# Nanobody substitutions against the ribosomal silencing factor RsfS

The target was the ribosomal silencing factor RsfS from Pseudomonadota.

Target sequence: MQAENLVKIVQDVLEERKGQRITTLDVQGKTSFTDYMVLVTGTSDRHLKSLCDYVSEKVKESGFKPLGREGDLGSDWILLDLGDVIVHAMTAQAREFYQLEKLWSVDRPKEIEQATA

Starting nanobody: QVQLQESGGGLVQAGGSLRLSCTTSGFLFPIIAVSWFRQAPGEEREFVGTTNWLGNVTYYADSVKGRFTISRDNAKNTFYLQMNSLKTEDTAVYYCAAVVIRFSGRYPPSREDYWGQGTQVTVSS

Predicted structure:
Amino acid sequence: MQAENLVKIVQDVLEERKGQRITTLDVQGKTSFTDYMVLVTGTSDRHLKSLCDYVSEKVKESGFKPLGREGDLGSDWILLDLGDVIVHAMTAQAREFYQLEKLWSVDRPKEIEQATA
Amino acid sequence: QVQLQESGGGLVQAGGSLRLSCTTSGFLFPIIAVSWFRQAPGEEREFVGTTNWLGNVTYYADSVKGRFTISRDNAKNTFYLQMNSLKTEDTAVYYCAAVVIRFSGRYPPSREDYWGQGTQVTVSS
């Protein structure tokens, strides 16, 4: 499955399931671990889990097997690994605290891109 | 390999000040948050404060608010805990903890906590 097609499936499911502030970051050339990150805000830990569950179900229906997940009920932040796409489902408070969009944006500070050697 | 090392601990008089450093090394992934904790003998580890990777969102425990300050130079891999107006009740081993997102390509990405070994702070009356 092409990475851009996977992004579209993810975006559509998150929109359908009332995910807020859906933001897609193209991180090709900024990290070697994935091509895209899709950030979404949910209203509760149950909503975060539901968003990730529906994305997982939909990509499986399209013949893709999710690679893994970090976080569950009670989490303010769930990571769903789809290989070429990583989904970050976060509460608004977690999203404001961690500011991951700045970490992998084109304008992020250079010292943050490289952990010190 | 991956290390967090606290430093700057020691003996200080009540009312005095001390600055702790949390130096990180060997991390292959960006640190996204740093927290300080402390533990007195026979007590559970107590949250002191936390900051994000930019240093622009910071929270403190009520017991230290207004007396302790967490800081970071954005160009450095070091976080600081400035402790002012120290009290004997602040006596504890102080730990820093770093949160990273680890992307390995072999394992799922994970949000991981790494802990230092601690530095002793003793406040005499």

Every structure and every effect reported here came from a computational prediction, not from a measurement.

1. The first design made the substitution V99E in the nanobody's CDR3, where Val99 had no consistent contact with the target. In silico, V99E raised affinity by a large margin over the starting sequence. The new glutamate rested against the target's Tyr98 and hydrogen-bonded to it, and the binder's Arg111 gained a contact with target Leu79. Glutamate is longer than valine and can accept a hydrogen bond, which probably let it engage a tyrosine that valine could not. This design became the current lead.

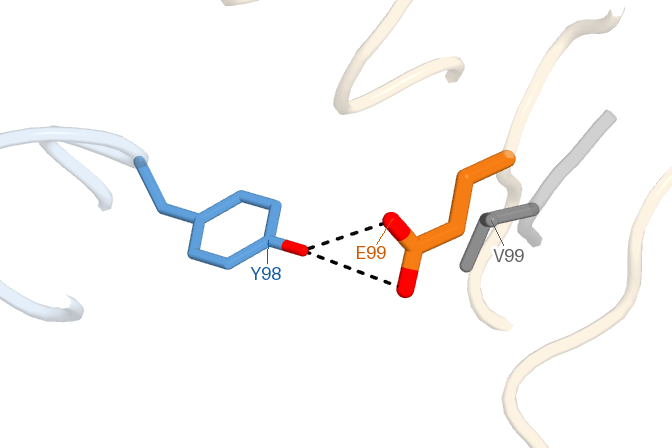
V99E beside target Tyr98, with the old side chain in gray, the new one in orange and the target's residues in blue. Throughout, dashed lines are the polar contacts of just the one model drawn; the text counts only contacts that most of the models share.

2. R111N replaced a CDR3 arginine that formed a salt bridge with target Asp76, hydrogen-bonded to Tyr98 and lay against Glu70, Trp77 and Leu79. Introducing R111N was predicted to lower binding sharply. Asparagine only grazed the target's Glu70 and Trp77, while binder Phe103 lost target Trp104 and binder Pro108 lost target Gly68. A short, neutral amide presumably had neither the reach nor the charge for this site. The current lead kept its arginine.

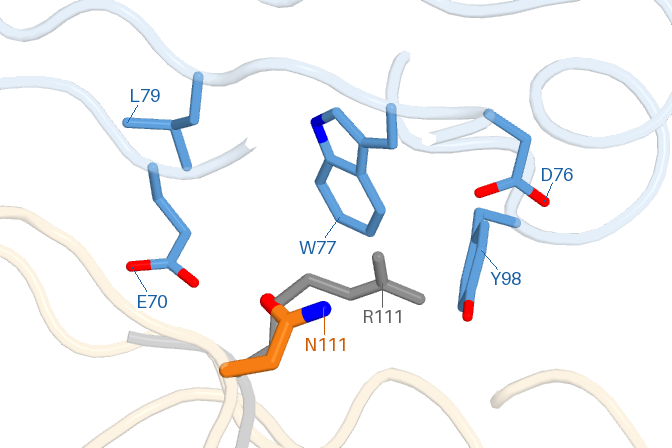
R111N with target residues Glu70, Asp76, Trp77, Leu79 and Tyr98.

3. In CDR1, A33G removed the methyl group of an alanine that sat against the target's Phe97. Compared with the current lead, predicted binding was weaker, and Ala33 stayed. Glycine made no lasting contact with the target. Even a methyl group can usefully fill space beside an aromatic ring, and glycine may also have loosened the backbone.

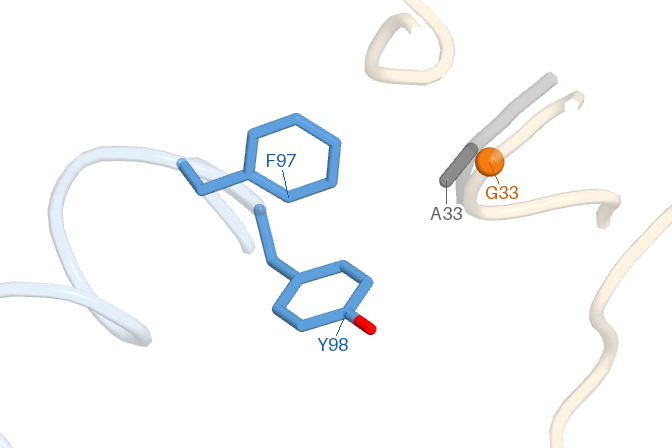
A33G next to target Phe97 and Tyr98.

4. L28I changed a CDR1 leucine whose backbone hydrogen-bonded to the backbone of target Gln114. Per the model, L28I probably left recognition of the target intact. Isoleucine merely brushed Gln114, which suggested that the backbone bond near the target's C-terminus had contributed little. The substitution was not carried forward.

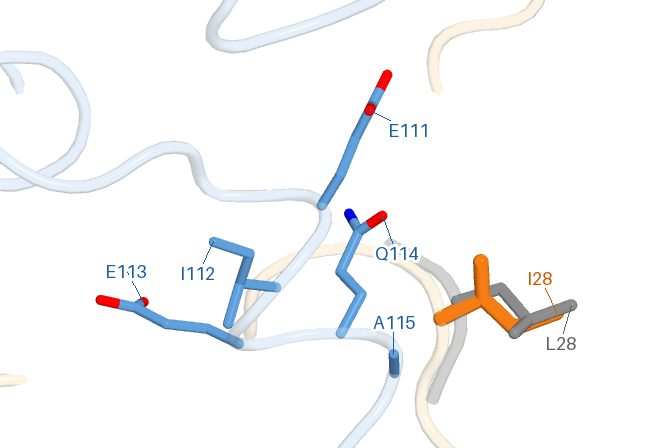
L28I alongside the target stretch from Glu111 to Ala115.

5. G105R put an arginine in place of a CDR3 glycine that had no regular partner on the target. In silico, G105R raised affinity. The arginine formed salt bridges with the target's Asp35 and Asp84, hydrogen-bonded to the backbone of Ser32 and Phe33, and leaned on Phe33. Nearby, binder Ile101 picked up target Leu79, and binder Phe103 picked up target His88. The likely explanation was that a long, positive side chain could reach acidic loops that glycine had left unused. The design, carrying V99E and G105R, became the current lead.

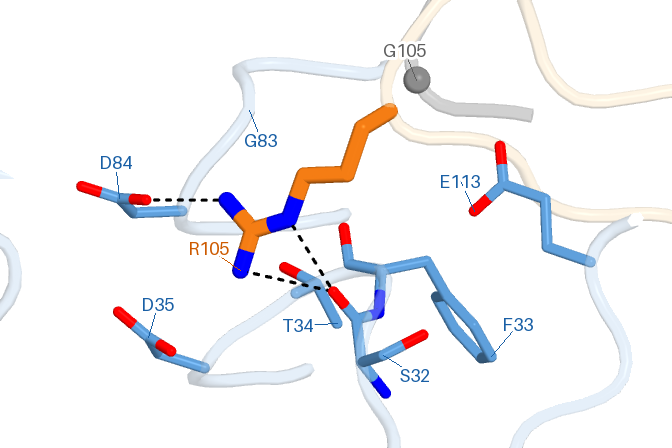
G105R among target residues including Ser32, Phe33, Asp35 and Asp84.

6. N52L altered a CDR2 asparagine that touched the target's Phe97 and hydrogen-bonded to its backbone. Introducing N52L was expected to lower binding greatly. The model could not place the variant with confidence, so there were no reliable new contacts to read. Leucine is close to asparagine in size, but its side chain cannot form hydrogen bonds, making the loss of that bond a plausible cause. The current lead was unchanged.

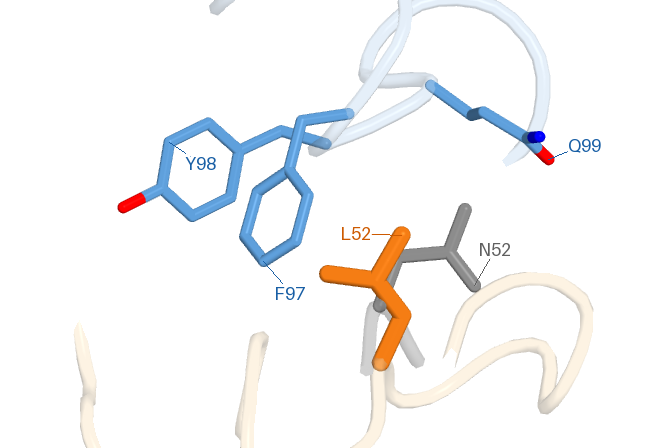
N52L with target Phe97, Tyr98 and Gln99.

7. R111Y placed an aromatic ring at the CDR3 position where arginine paired with target Asp76 and contacted Glu70, Trp77, Leu79 and Tyr98. Against the current lead, modelled binding was much weaker, and the substitution was dropped. Tyrosine still lay against the target's Glu70, Trp77 and Leu79, and even hydrogen-bonded to the Trp77 backbone. However, the salt bridge to Asp76 and the hydrogen bond to Tyr98 were gone, and binder Phe103 lost target Leu79. Covering the same surface was apparently no substitute for arginine's charged, hydrogen-bonding tip.

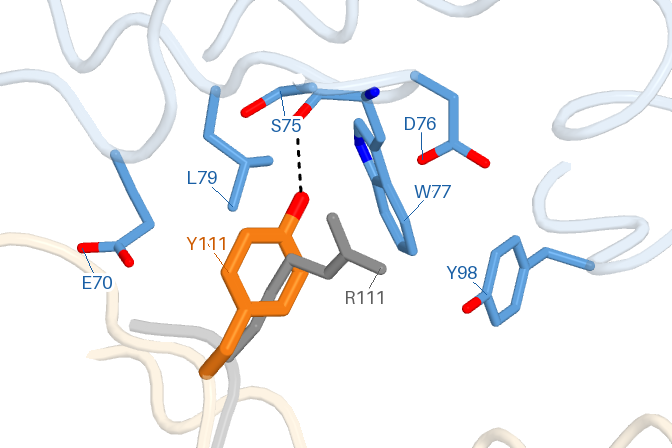
R111Y with target residues Glu70, Ser75, Asp76, Trp77, Leu79 and Tyr98.

8. R105F exchanged the CDR3 arginine that bridged to target Asp35 and Asp84 and also engaged Ser32 and Phe33. Per the model, R105F probably impaired recognition of the target. Phenylalanine found no stable contact, and binder Ile101 lost target Leu79. Since neither glycine nor a large hydrophobic ring engaged these loops, arginine's advantage probably came from charge and hydrogen bonding more than from bulk. Arg105 was retained.

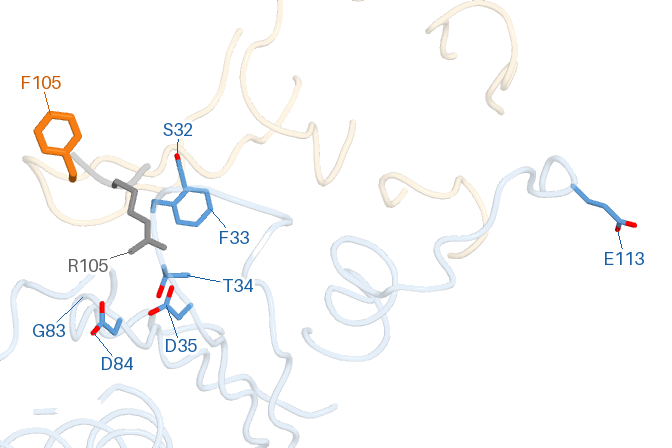
R105F among target residues including Ser32, Phe33, Asp35 and Asp84.

9. N52Y swapped in tyrosine for the CDR2 asparagine that hydrogen-bonded to the backbone of target Phe97. In silico, N52Y lowered affinity severely, and Asn52 stayed. As with leucine, the predicted arrangement was too uncertain to interpret. Tyrosine can donate a hydrogen bond, but from the far end of a bulky ring. Together, the two variants suggested that this position needed a side chain that was both compact and polar.

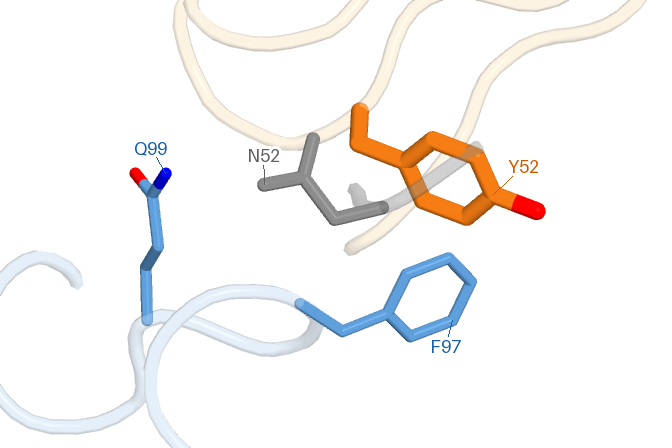
N52Y beside target Phe97 and Gln99.

10. L28V shortened the CDR1 leucine, which in the current lead rested on the target's Ile112. Introducing L28V was predicted to leave binding about the same. Valine had no persistent contact with the target, so, as with isoleucine, giving up leucine's contact seemed to cost little. The current lead kept Leu28.

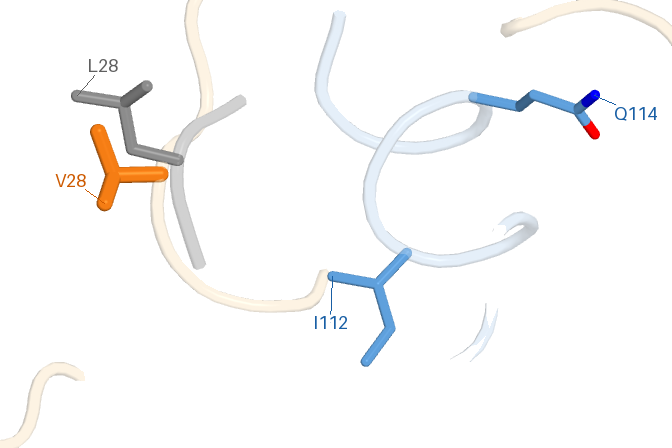
L28V with target Ile112 and Gln114.

11. R106Y replaced a CDR3 arginine that made no sustained contact with the target. Set beside the current lead, the design was roughly equivalent in predicted binding. Tyrosine did not settle against the target either. Although adjacent to the binder's Arg105, this position appeared to play little part in the interface, and the substitution was not kept.

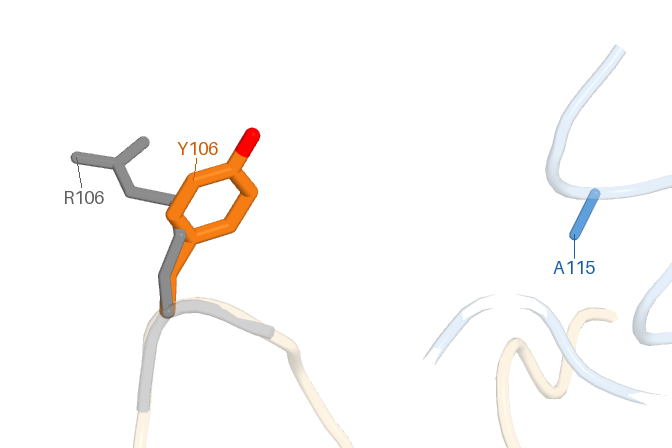
R106Y shown with target Ala115.

12. R111N was made again, now in a design that also carried G105R. The binder's Arg111 still paired with target Asp76, hydrogen-bonded to Tyr98 and lay across Glu70, Trp77 and Leu79. Per the model, R111N probably impaired recognition to a large degree. Asparagine held on to target Glu70 alone, and binder Phe103 again lost target Trp104. The salt bridges from binder Arg105 seemingly could not make up for losing Arg111, and the current lead stood.

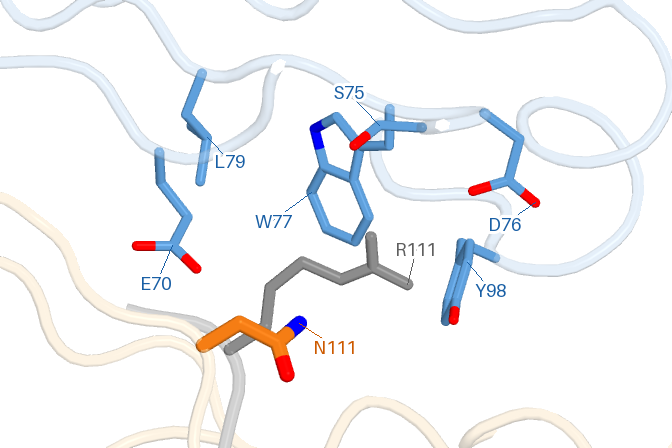
R111N among target residues Glu70, Ser75, Asp76, Trp77, Leu79 and Tyr98.

13. A33V enlarged the CDR1 alanine that touched target Phe97. In silico, A33V lowered affinity. Valine contacted both Phe97 and Tyr98 of the target, but binder Glu99 lost its hydrogen bond and packing with Tyr98, and binder Phe103 lost target His88. The branched side chain may have crowded out a more valuable interaction. With glycine apparently too small and valine too large, alanine remained in the current lead.

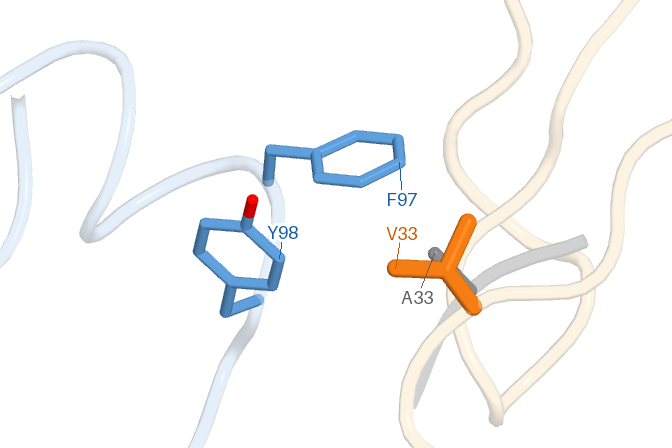
A33V next to target Phe97 and Tyr98.

14. F103L changed a CDR3 phenylalanine that sat in a largely hydrophobic patch formed by the target's Phe33, Leu79, Ile86, His88 and Trp104. Introducing F103L was predicted to raise binding. Leucine kept only Phe33, Ile86 and Trp104 from that patch, but the binder's Pro109 gained contacts with target Gly68, Arg69 and Glu70. A smaller hydrophobic side chain may have let the rest of CDR3 settle closer to the target. F103L joined V99E and G105R in the current lead.

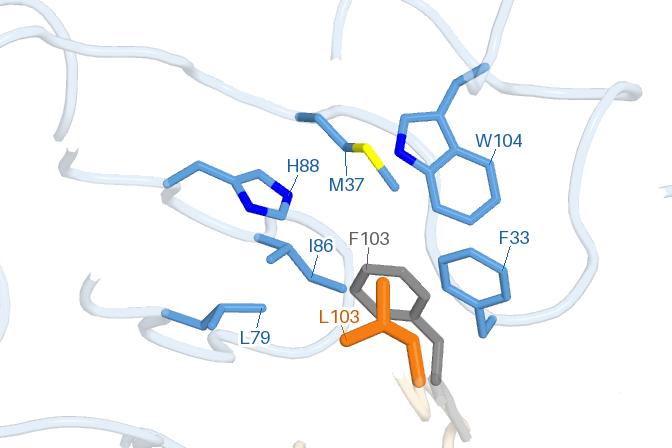
F103L with target residues Phe33, Met37, Leu79, Ile86, His88 and Trp104.

15. I32W introduced tryptophan in CDR1, where isoleucine lay against the target's Trp77 and Tyr98. Relative to the current lead, computed binding was far weaker. Tryptophan kept those partners and also reached target Leu100 and Leu103. Binder Leu54 and Arg105 gained contacts with target Lys102 and Thr34, respectively, and the backbone of binder Arg111 hydrogen-bonded to target Glu70. Meanwhile, binder Leu103 lost target Trp104, and Arg111 lost target Leu79. The large ring may have pushed CDR3 out of position, but the contacts alone did not explain so large a drop. Ile32 stayed.

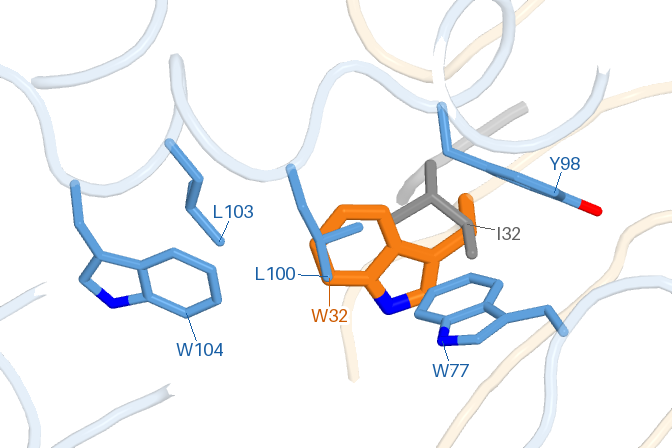
I32W with target residues Trp77, Tyr98, Leu100, Leu103 and Trp104.

16. T50A trimmed a CDR2 threonine that rested against target Phe97. Per the model, T50A probably left recognition about as it was. Alanine made only glancing contact with Phe97, but the binder's other residues around that ring may have been enough to hold it. The substitution was not adopted.

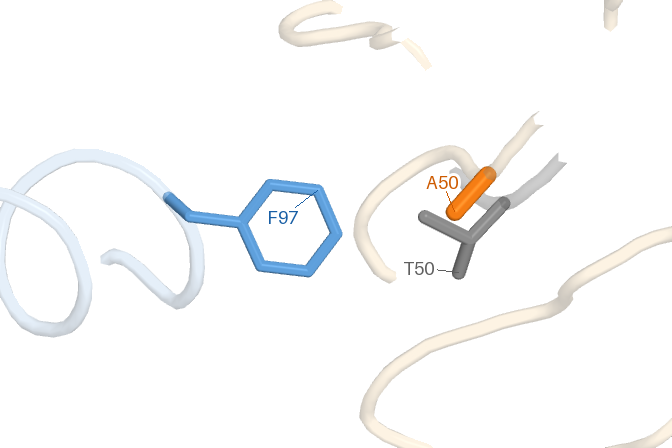
T50A beside target Phe97.

The best design overall was design 14, which combined V99E, F103L and G105R, all in CDR3. Its predicted binding was far stronger than that of the starting nanobody, and its interface was modelled with confidence.

Final nanobody: QVQLQESGGGLVQAGGSLRLSCTTSGFLFPIIAVSWFRQAPGEEREFVGTTNWLGNVTYYADSVKGRFTISRDNAKNTFYLQMNSLKTEDTAVYYCAAEVIRLSRRYPPSREDYWGQGTQVTVSS

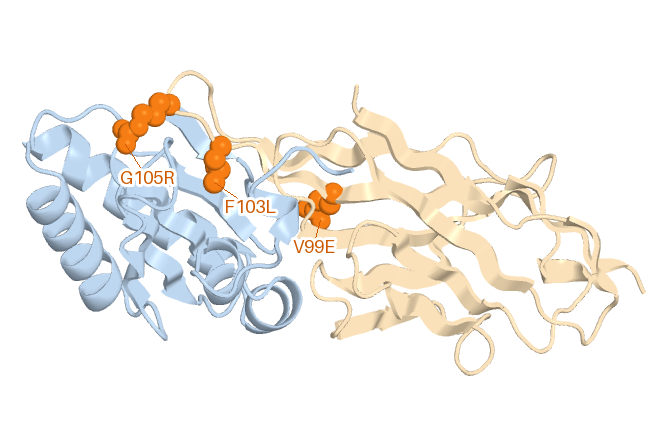
The whole final complex, with the target in pale blue, the binder in pale orange and the side chains that differ from the start as orange spheres.

Taken together, the predictions favored a binder that surrounded the target's helical Phe97 and Tyr98 with closely fitting side chains. On the binder, that meant a small alanine at 33, a medium-sized isoleucine at 32, a compact hydrogen-bonding asparagine at 52 and a glutamate at 99 to reach the tyrosine. The binder's Trp53, Asn56, Val57 and Tyr59 also contacted this region, but they were never varied, so their importance remained untested.

Along CDR3, the predictions favored arginines that could reach the target's acidic residues: binder Arg111 for target Asp76, and binder Arg105 for target Asp35 and Asp84. At binder position 103, leucine was preferred to phenylalanine against the hydrophobic patch of target Phe33, Ile86 and Trp104. Binder positions 28, 50 and 106 tolerated the substitutions tried, without a predicted gain.

The changes to avoid in the binder, by these predictions, were neutral replacements for Arg105 or Arg111, hydrophobic or bulky side chains at 52, shrinking or enlarging Ala33, and tryptophan at 32. A side chain that touched more of the target often fared worse, and the predictions favored those that matched the local charge and left room for their neighbors.